Designing a minibinder for the flagellar protein FliT from Gilvimarinus

Target sequence: MSDSAARWSSIIDQAERVNARLAKCAVSGEWDEFNRELAVRDRLLAQLNELAVESLPQDESLALSRRLQQLGEQNQHLVALAQTHKQQLQQSHRQTVKGDKAVKAYQKT

Starting binder sequence: DDDDESLELAEKVVEAAEKILEAIENGEDDRDDLVDDFKSSYKDYTSSDNPDPILAQILPGNYFLIKLLVKQ

The predicted pose of the binder on its target:
């Protein structure tokens, strides 16, 4: 495996882990953390774009293309999660702005 | 109101990306129309009346990945 292919694989691994954290944030409704993690993911993708100007042997390029397709499928899953929560988030945001009702969490009842 | 329009536009971006991924896998070299459709769908979404800010940030990942795959 070339040094460039190893770099590609490492960046893709990191992006996959960030996408997993993004999915957890979307499910939990933690959209501020989601946006912070998304910036991390996008910097990783920008690094891949810079490496794409380097030529790779064809078989390493094909293997990385399959990994990139998997990242694309993860991204589609994140879109689906965000679409599912879009309407609820807008309604919850208005309620939360007024109440910041997290104050009740101190008690276990 | 028609907040559903924004969701439909996002779905079109995803579908356009899938068509490009399929064309690459099938070894099709003439992908220019599919890439143009993807770019147009992406522009339609980001220019729509009420794009969700979170979806607008997620979809650039499709754009970067498609650009990388097309260069291959």
């Amino acid at each position: 495996m070339s040094d460039s292919a190893a770099r590609w694989s490492s960046i893709i691994d990191q992006a996959e882990r960030v996408n997993a954290r993004l999915a957890k944030c979307a499910v939990s409704g933690e959209w501020d953390e989601f946006n912070r993690e998304l910036a991390v993911r996008d910097r990783l993708l920008a690094q891949l774009n810079e490496l794409a100007v380097e030529s790779l042997p064809q078989d390493e390029s094909l293997a990385l293309s399959r990994r990139l397709q998997q990242l694309g499928e993860q991204n589609q899953h994140l879109v689906a999660l965000a679409q599912t929560h879009k309407q609820q988030l807008q309604q919850s945001h208005r309620q939360t702005v007024k109440g910041d009702k997290a104050v009740k969490a101190y008690q276990k009842t | 109101d028609d907040d559903d329009e924004s969701l439909e536009l996002a779905e079109k971006v995803v579908e356009a990306a899938e068509k490009i991924l399929e064309a690459i896998e099938n070894g099709e070299d003439d992908r220019d129309d599919l890439v143009d459709d993807f770019k147009s769908s992406y522009k339609d979404y980001t220019s729509s009346d009420n794009p969700d800010p979170i979806l607008a940030q997620i979809l650039p990942g499709n754009y970067f990945l498609i650009k990388l795959l097309v260069k291959q």

The site is largely helical and mixes hydrophobic, polar and charged side chains. The starting binder has 72 residues and no reliably predicted position on the target. All structures and outcomes here are computed, with the effect of each change inferred from the modelled interface and never measured. Each design is built on the best design so far and compared with it, and replacements always refer to the binder.

Design 1. I20V+Q72F changes a residue in the first helix and the binder's last residue, neither of which has dependable contacts to begin with. The pair renders the binder far more potent in the prediction, and both are kept. Phe72 settles among target Trp8, Val53, Leu56, Ser61, Leu64, Ser65 and Leu68, while Val20 makes no lasting contact. An aromatic ring in this mostly hydrophobic pocket probably anchors the binder, although Val20 may contribute from within the fold.

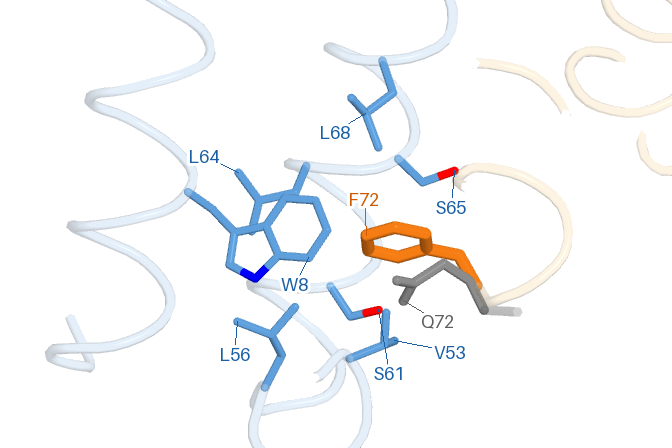
Q72F, with the old side chain in gray, the new one in orange and target residues, including Trp8, Val53, Leu56, Leu64 and Leu68, in blue. Here and below, any dashes link polar atoms that lie close in one sampled model; the text goes by what most predictions agree on, which may be fewer bonds.

Design 2. I58L+L68I swaps isomers in the third helix, where binder Ile58 lies against target Phe34, Leu38, Leu78 and Val79, and binder Leu68 against target Leu48 and Asn49. With these in place, the binder is predicted to outperform the best design so far, and both carry forward. Leu58 keeps the same partners and a backbone hydrogen bond with target Asn75. Ile68 adds target Trp8 and Leu68, suggesting that different branching fits this hydrophobic surface more closely.

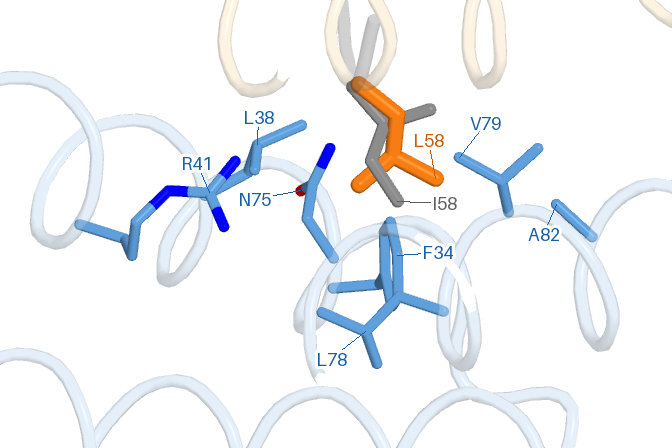
I58L among target Phe34, Leu38, Asn75, Leu78 and Val79.

Design 3. L21I+G61Y alters Leu21, which rests on target Gly72, and Gly61, which only grazes target Arg41, Leu45 and Asn75. The variant's predicted affinity falls sharply, and it is set aside. Ile21 still meets target Gly72, and Tyr61 presses against all three of the glycine's neighbours. More contact need not mean a better fit: the ring may crowd the helices, though isoleucine's branching near the backbone could also be responsible.

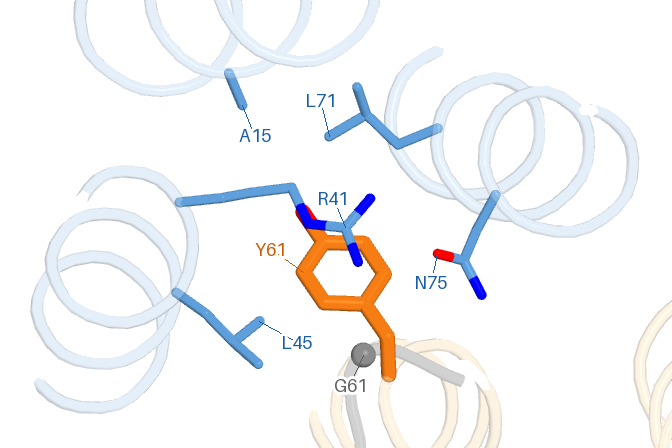
G61Y beside target Arg41, Leu45 and Asn75.

Design 4. E25R+Q57K+G61A replaces Glu25, which sits near the like charge of target Glu73, Gln57, which brushes target Asn35, Leu38 and Asp42, and the lightly touching Gly61. Grafting these onto the best design so far improves its modelled grip, and all three stay. Arg25 forms a salt bridge with target Glu73 and a backbone hydrogen bond with target Gln69. Lys57 leans on target Leu38, and Ala61 stays in slight contact. Turning repulsion into attraction is a plausible cause, as is alanine's preference for helices.

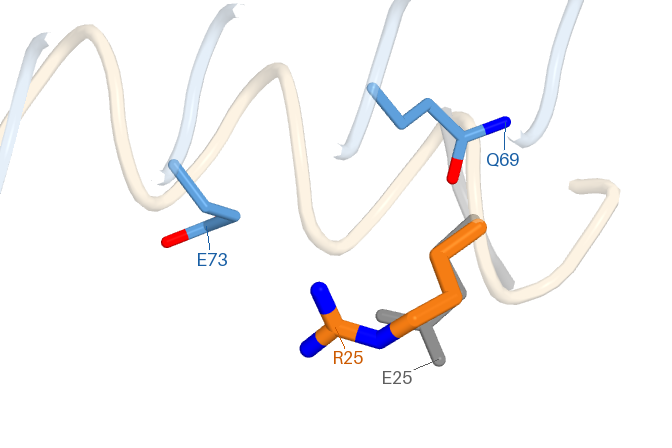
E25R with target Gln69 and Glu73.

Design 5. E11K+V14S+E18Q changes the first helix. Glu11 skims target Gln83, Val14 touches target Val79, and both Val14, through a backbone bond, and Glu18 hydrogen-bond with target Gln76. The model says the interface stays about as strong, and the set is not adopted. Ser14 trades the Val79 contact for another bond to target Gln76, Gln18 bonds to target Glu73 and Gln76, and Lys11 stays peripheral. The polar gains may simply offset the lost packing.

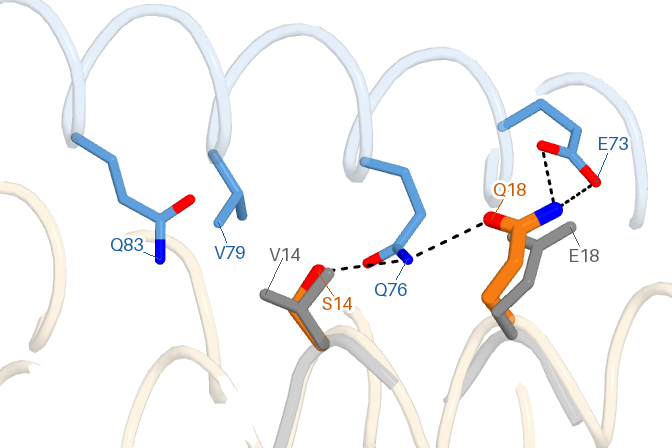
V14S+E18Q near target Glu73, Gln76, Val79 and Gln83.

Design 6. L7R+L21N+A61H replaces Leu7, which lies along target Lys86, Leu21 over target Gly72, and the small Ala61. The changes render the binder much less potent by prediction and are dropped. Arg7 bonds to target Gln90 but approaches the positive target Arg94, Asn21 makes only faint contact, and His61 fills the space by target Arg41, Leu45 and Asn75. Binder Asp52 also loses its salt bridge with target Lys86. Repulsion, lost packing and crowding could each contribute.

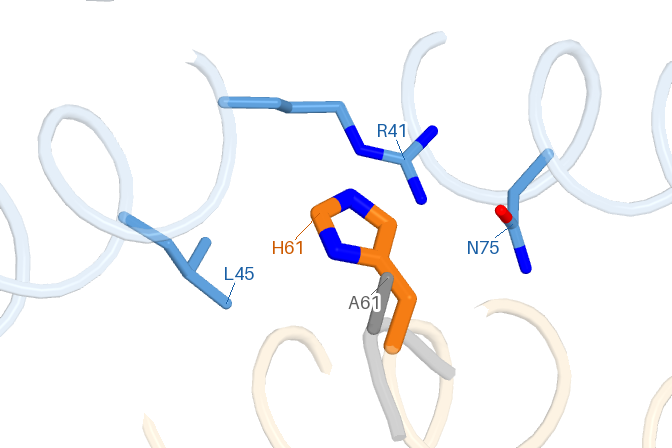
A61H beside target Arg41, Leu45 and Asn75.

Design 7. L21S+L65W changes the leucines that touch target Gly72 and Leu71, respectively. With both in place, the binder is expected to underperform the best design so far by a wide margin, so neither stays. Ser21 has no stable partner, while Trp65 spreads across target Leu45, Leu48, Leu68, Leu71 and Gly72. Binder Val14 loses its contacts too, suggesting that the missing leucine or the bulky indole shifts the first helix.

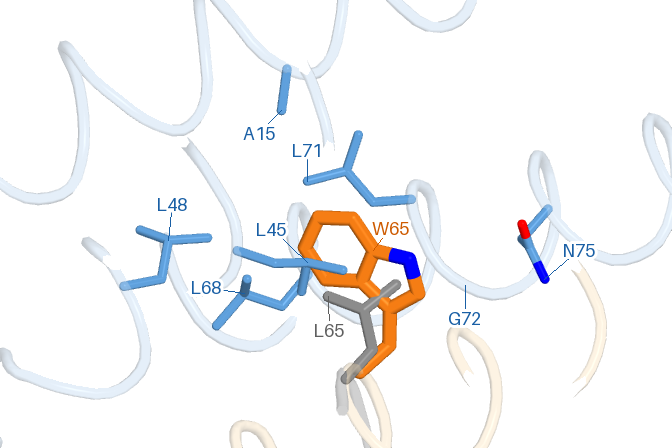
L65W among target Leu45, Leu48, Leu68, Leu71 and Gly72.

Design 8. E11K+V14A+L69K alters the peripheral Glu11, Val14 on target Val79, and Leu69, which covers target Ser65, Leu68 and Gln69. Computed affinity decreases steeply, and the variant is discarded. Ala14 loses Val79, and Lys69 bonds to target Ser65 but no longer packs against target Leu68. Design 5 tolerated Lys11 and a smaller residue at 14, so the likeliest cause is a charge placed beside the hydrophobic pocket.

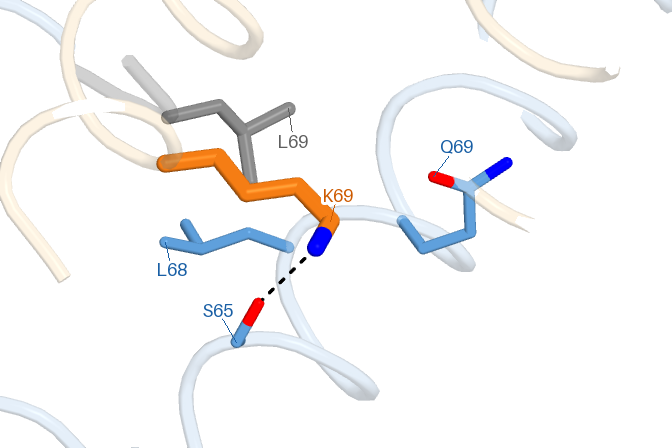
L69K with target Ser65, Leu68 and Gln69.

Design 9. E18S+F64Y+F72W replaces Glu18, bonded to target Gln76, Phe64, lying on target Leu45, Ala46 and Asn49, and Phe72 in its pocket. Grafting them on loosens the predicted grip, and they are not retained. Ser18 hardly reaches target Gln76, Tyr64 merely grazes target Asn49, and Trp72 keeps the pocket contacts except target Val53. Each gives something up, so the loss may be shared.

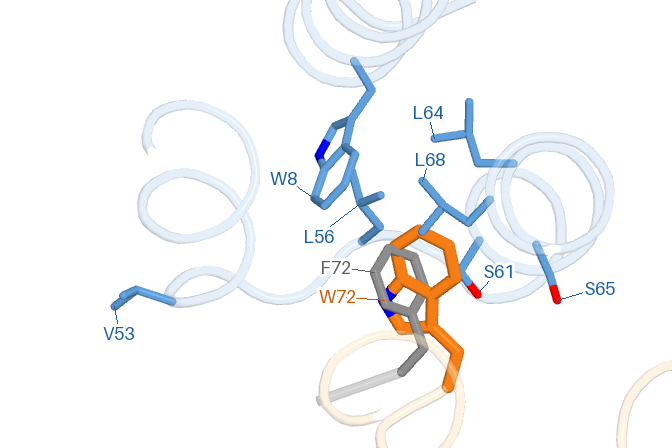
F72W among target Trp8, Val53, Leu56, Leu64 and Leu68.

Design 10. L55G+K71F+F72L changes Leu55, which touches target Val79, Ala82 and Gln83, Lys71, which rests on target Val53, and the pocket residue Phe72. The model says the interface weakens greatly, and the set is rejected. Gly55 has no lasting contact, Phe71 meets target Ala52, and Leu72 retains only target Ser65. The neighbouring ring apparently cannot make up for hydrophobic packing lost in two places.

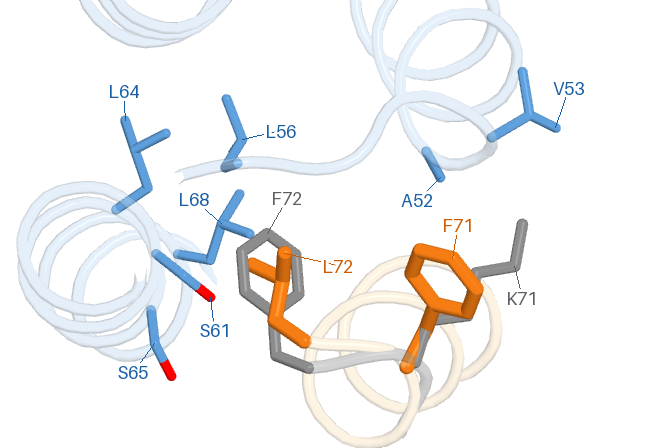
K71F+F72L near target Ala52, Val53, Leu56, Leu64, Ser65 and Leu68.

Design 11. L7R+D52Q replaces two partners of target Lys86: Leu7 packs against it, and the loop residue Asp52 forms a salt bridge with it. The pair renders the binder less potent in the model and is left behind. Arg7 finds no consistent partner, and Gln52 offers only a hydrogen bond. This positive part of the target probably prefers an acid to an added arginine.

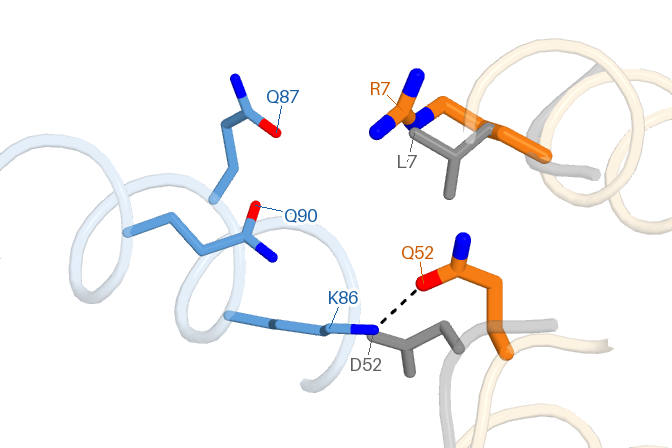
L7R+D52Q near target Lys86, Gln87 and Gln90.

Design 12. L21D+I54T alters Leu21 on target Gly72 and Ile54 on target Trp31 and Phe34. With these in place, the binder is predicted to fall far short of the best design so far, which stands. Thr54 keeps both aromatic partners. Asp21 bonds to target Gln76, but binder Val14 and Asn62 lose their bonds to that residue. A short acid in place of leucine may disrupt both the packing and the surrounding polar network.

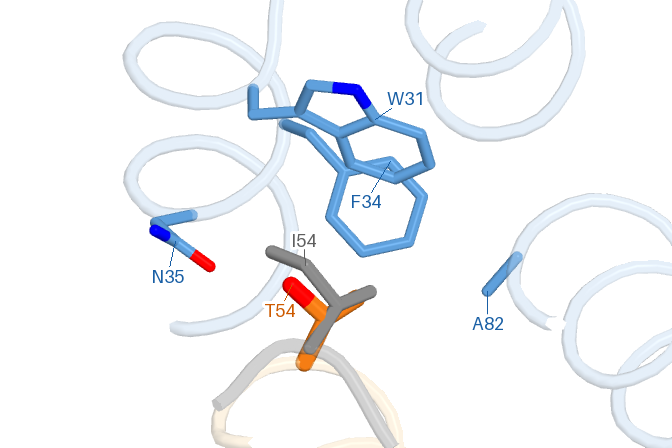
I54T near target Trp31 and Phe34.

Design 13. V14S+E18Q+S41K revisits Val14 and Glu18, both partners of target Gln76, along with Ser41 in the second helix, which has no regular target contact. Predicted affinity increases, and all three are adopted. Ser14 and Gln18 make the same bonds to target Gln76 and Glu73 as in design 5, and Lys41 stays off the interface. The two designs differ only in having S41K or E11K, and the contacts do not explain their different outcomes.

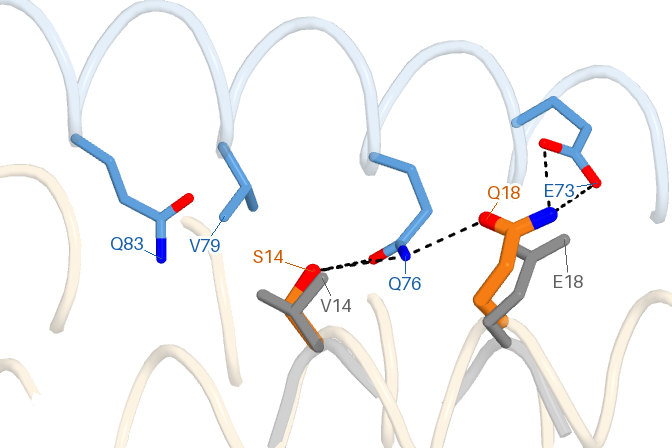
V14S+E18Q beside target Glu73, Gln76, Val79 and Gln83.

Design 14. L21Y+R25T+I68D replaces Leu21 on target Gly72, Arg25 paired with target Glu73, and Ile68 against target Trp8 and Leu48. Grafting these on loosens the computed grip severely, and none is kept. Tyr21 moves to target Gln69, Thr25 loses the salt bridge, and Asp68 only brushes target Asn49. An acid is probably costly on this hydrophobic patch, but the three effects cannot be separated.

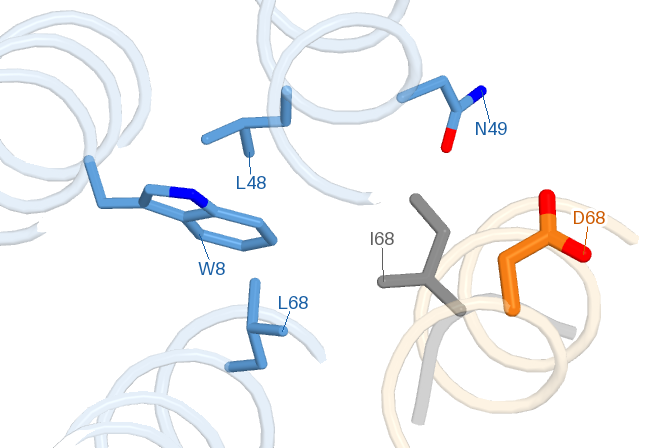
I68D near target Trp8, Leu48, Asn49 and Leu68.

Design 15. D1S+I54T changes Asp1, which has no settled contact, and Ile54 on target Trp31 and Phe34. The model says the interface holds at about the same strength, and the pair is not taken up. Ser1 stays free, and Thr54, branched like isoleucine, keeps both partners. This tolerance points to L21D as the main source of the loss in design 12.

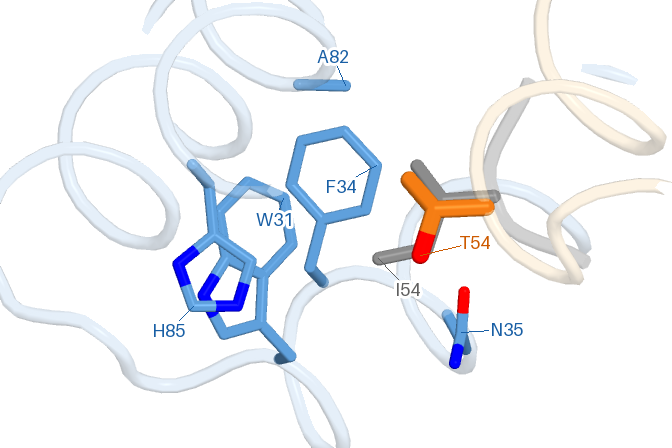
I54T with target Trp31, Phe34, Asn35 and Ala82.

Design 16. D3T+D4H replaces two acids that skim target Gln90 and, in the case of Asp3, target Lys86. The pair renders the binder neither more nor less potent by prediction and is not carried forward. Thr3 still grazes target Gln90, and His4 has no persistent contact. This end of the helix seems to contribute little.

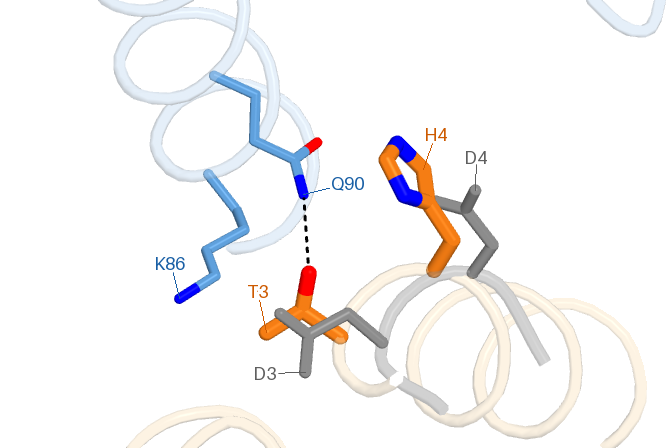
D3T+D4H near target Lys86 and Gln90.

Design 17. L59G+F72L alters Leu59 on target Val79 and the pocket residue Phe72. With both in place, the binder is expected to perform far below the best design so far, and they are dropped. Gly59 loses its contact and may destabilize the helix, while Leu72 reaches only target Val53, Leu64 and Ser65. As in design 10, leucine seems to underfill the pocket, although both designs also introduce a glycine.

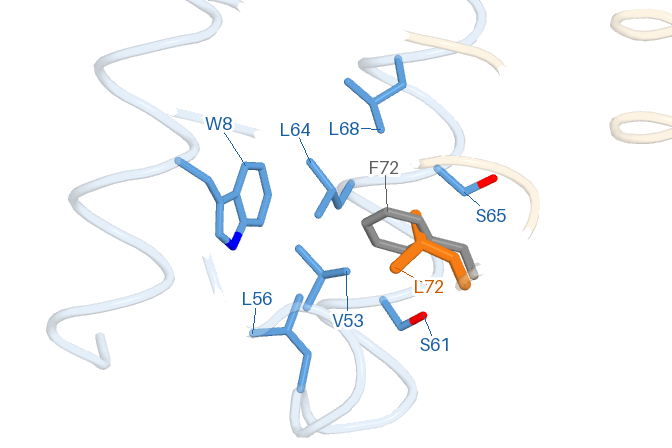
F72L among target Trp8, Val53, Leu56, Leu64, Ser65 and Leu68.

The best overall is design 13, which carries V14S+E18Q+I20V+E25R+S41K+Q57K+I58L+G61A+L68I+Q72F. Its interface is confidently modelled, and it is predicted to bind far better than the starting binder.

Final binder sequence: DDDDESLELAEKVSEAAQKVLEAIRNGEDDRDDLVDDFKSKYKDYTSSDNPDPILAKLLPANYFLIKILVKF

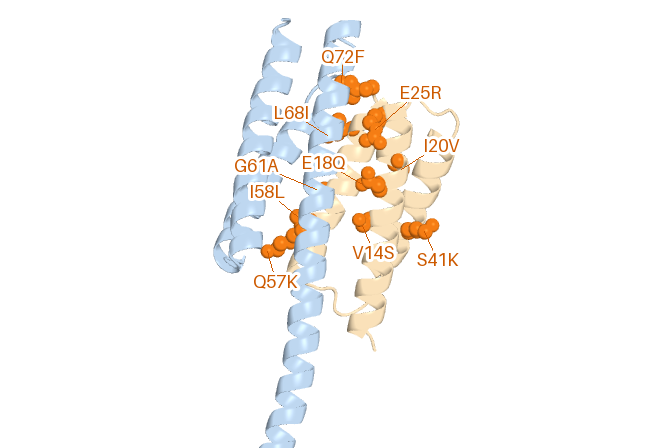
The final complex, with the target in pale blue, the binder in pale orange and the side chains that differ from the start as orange spheres.

The predictions favor a hydrophobic third helix ending in Phe72, which fills the pocket around target Trp8, Val53, Leu56, Leu64 and Leu68. Binder Leu65, Ile68 and Leu69 extend that patch, and Phe64 covers target Leu45. Binder Leu55, Leu58 and Leu59 pack around target Val79, with Leu58 also reaching Phe34 and Leu38. Position 61 does best small, and position 21 as leucine, since every design that changes it fares much worse.

Among polar contacts, the predictions favor binder Arg25 opposite target Glu73, binder Asp52 opposite target Lys86, and hydrogen-bonding side chains at binder positions 14, 18 and 62 around target Gln76. Binder positions 1, 3 and 4 appear tolerant, and 54 accepts threonine. The changes to avoid are rings at 61, tryptophan at 65, charges at 21, 68 or 69, arginine at 7, glycine at 55 or 59, and a smaller side chain at 72. Every design combines replacements, so these preferences for single positions remain inferences.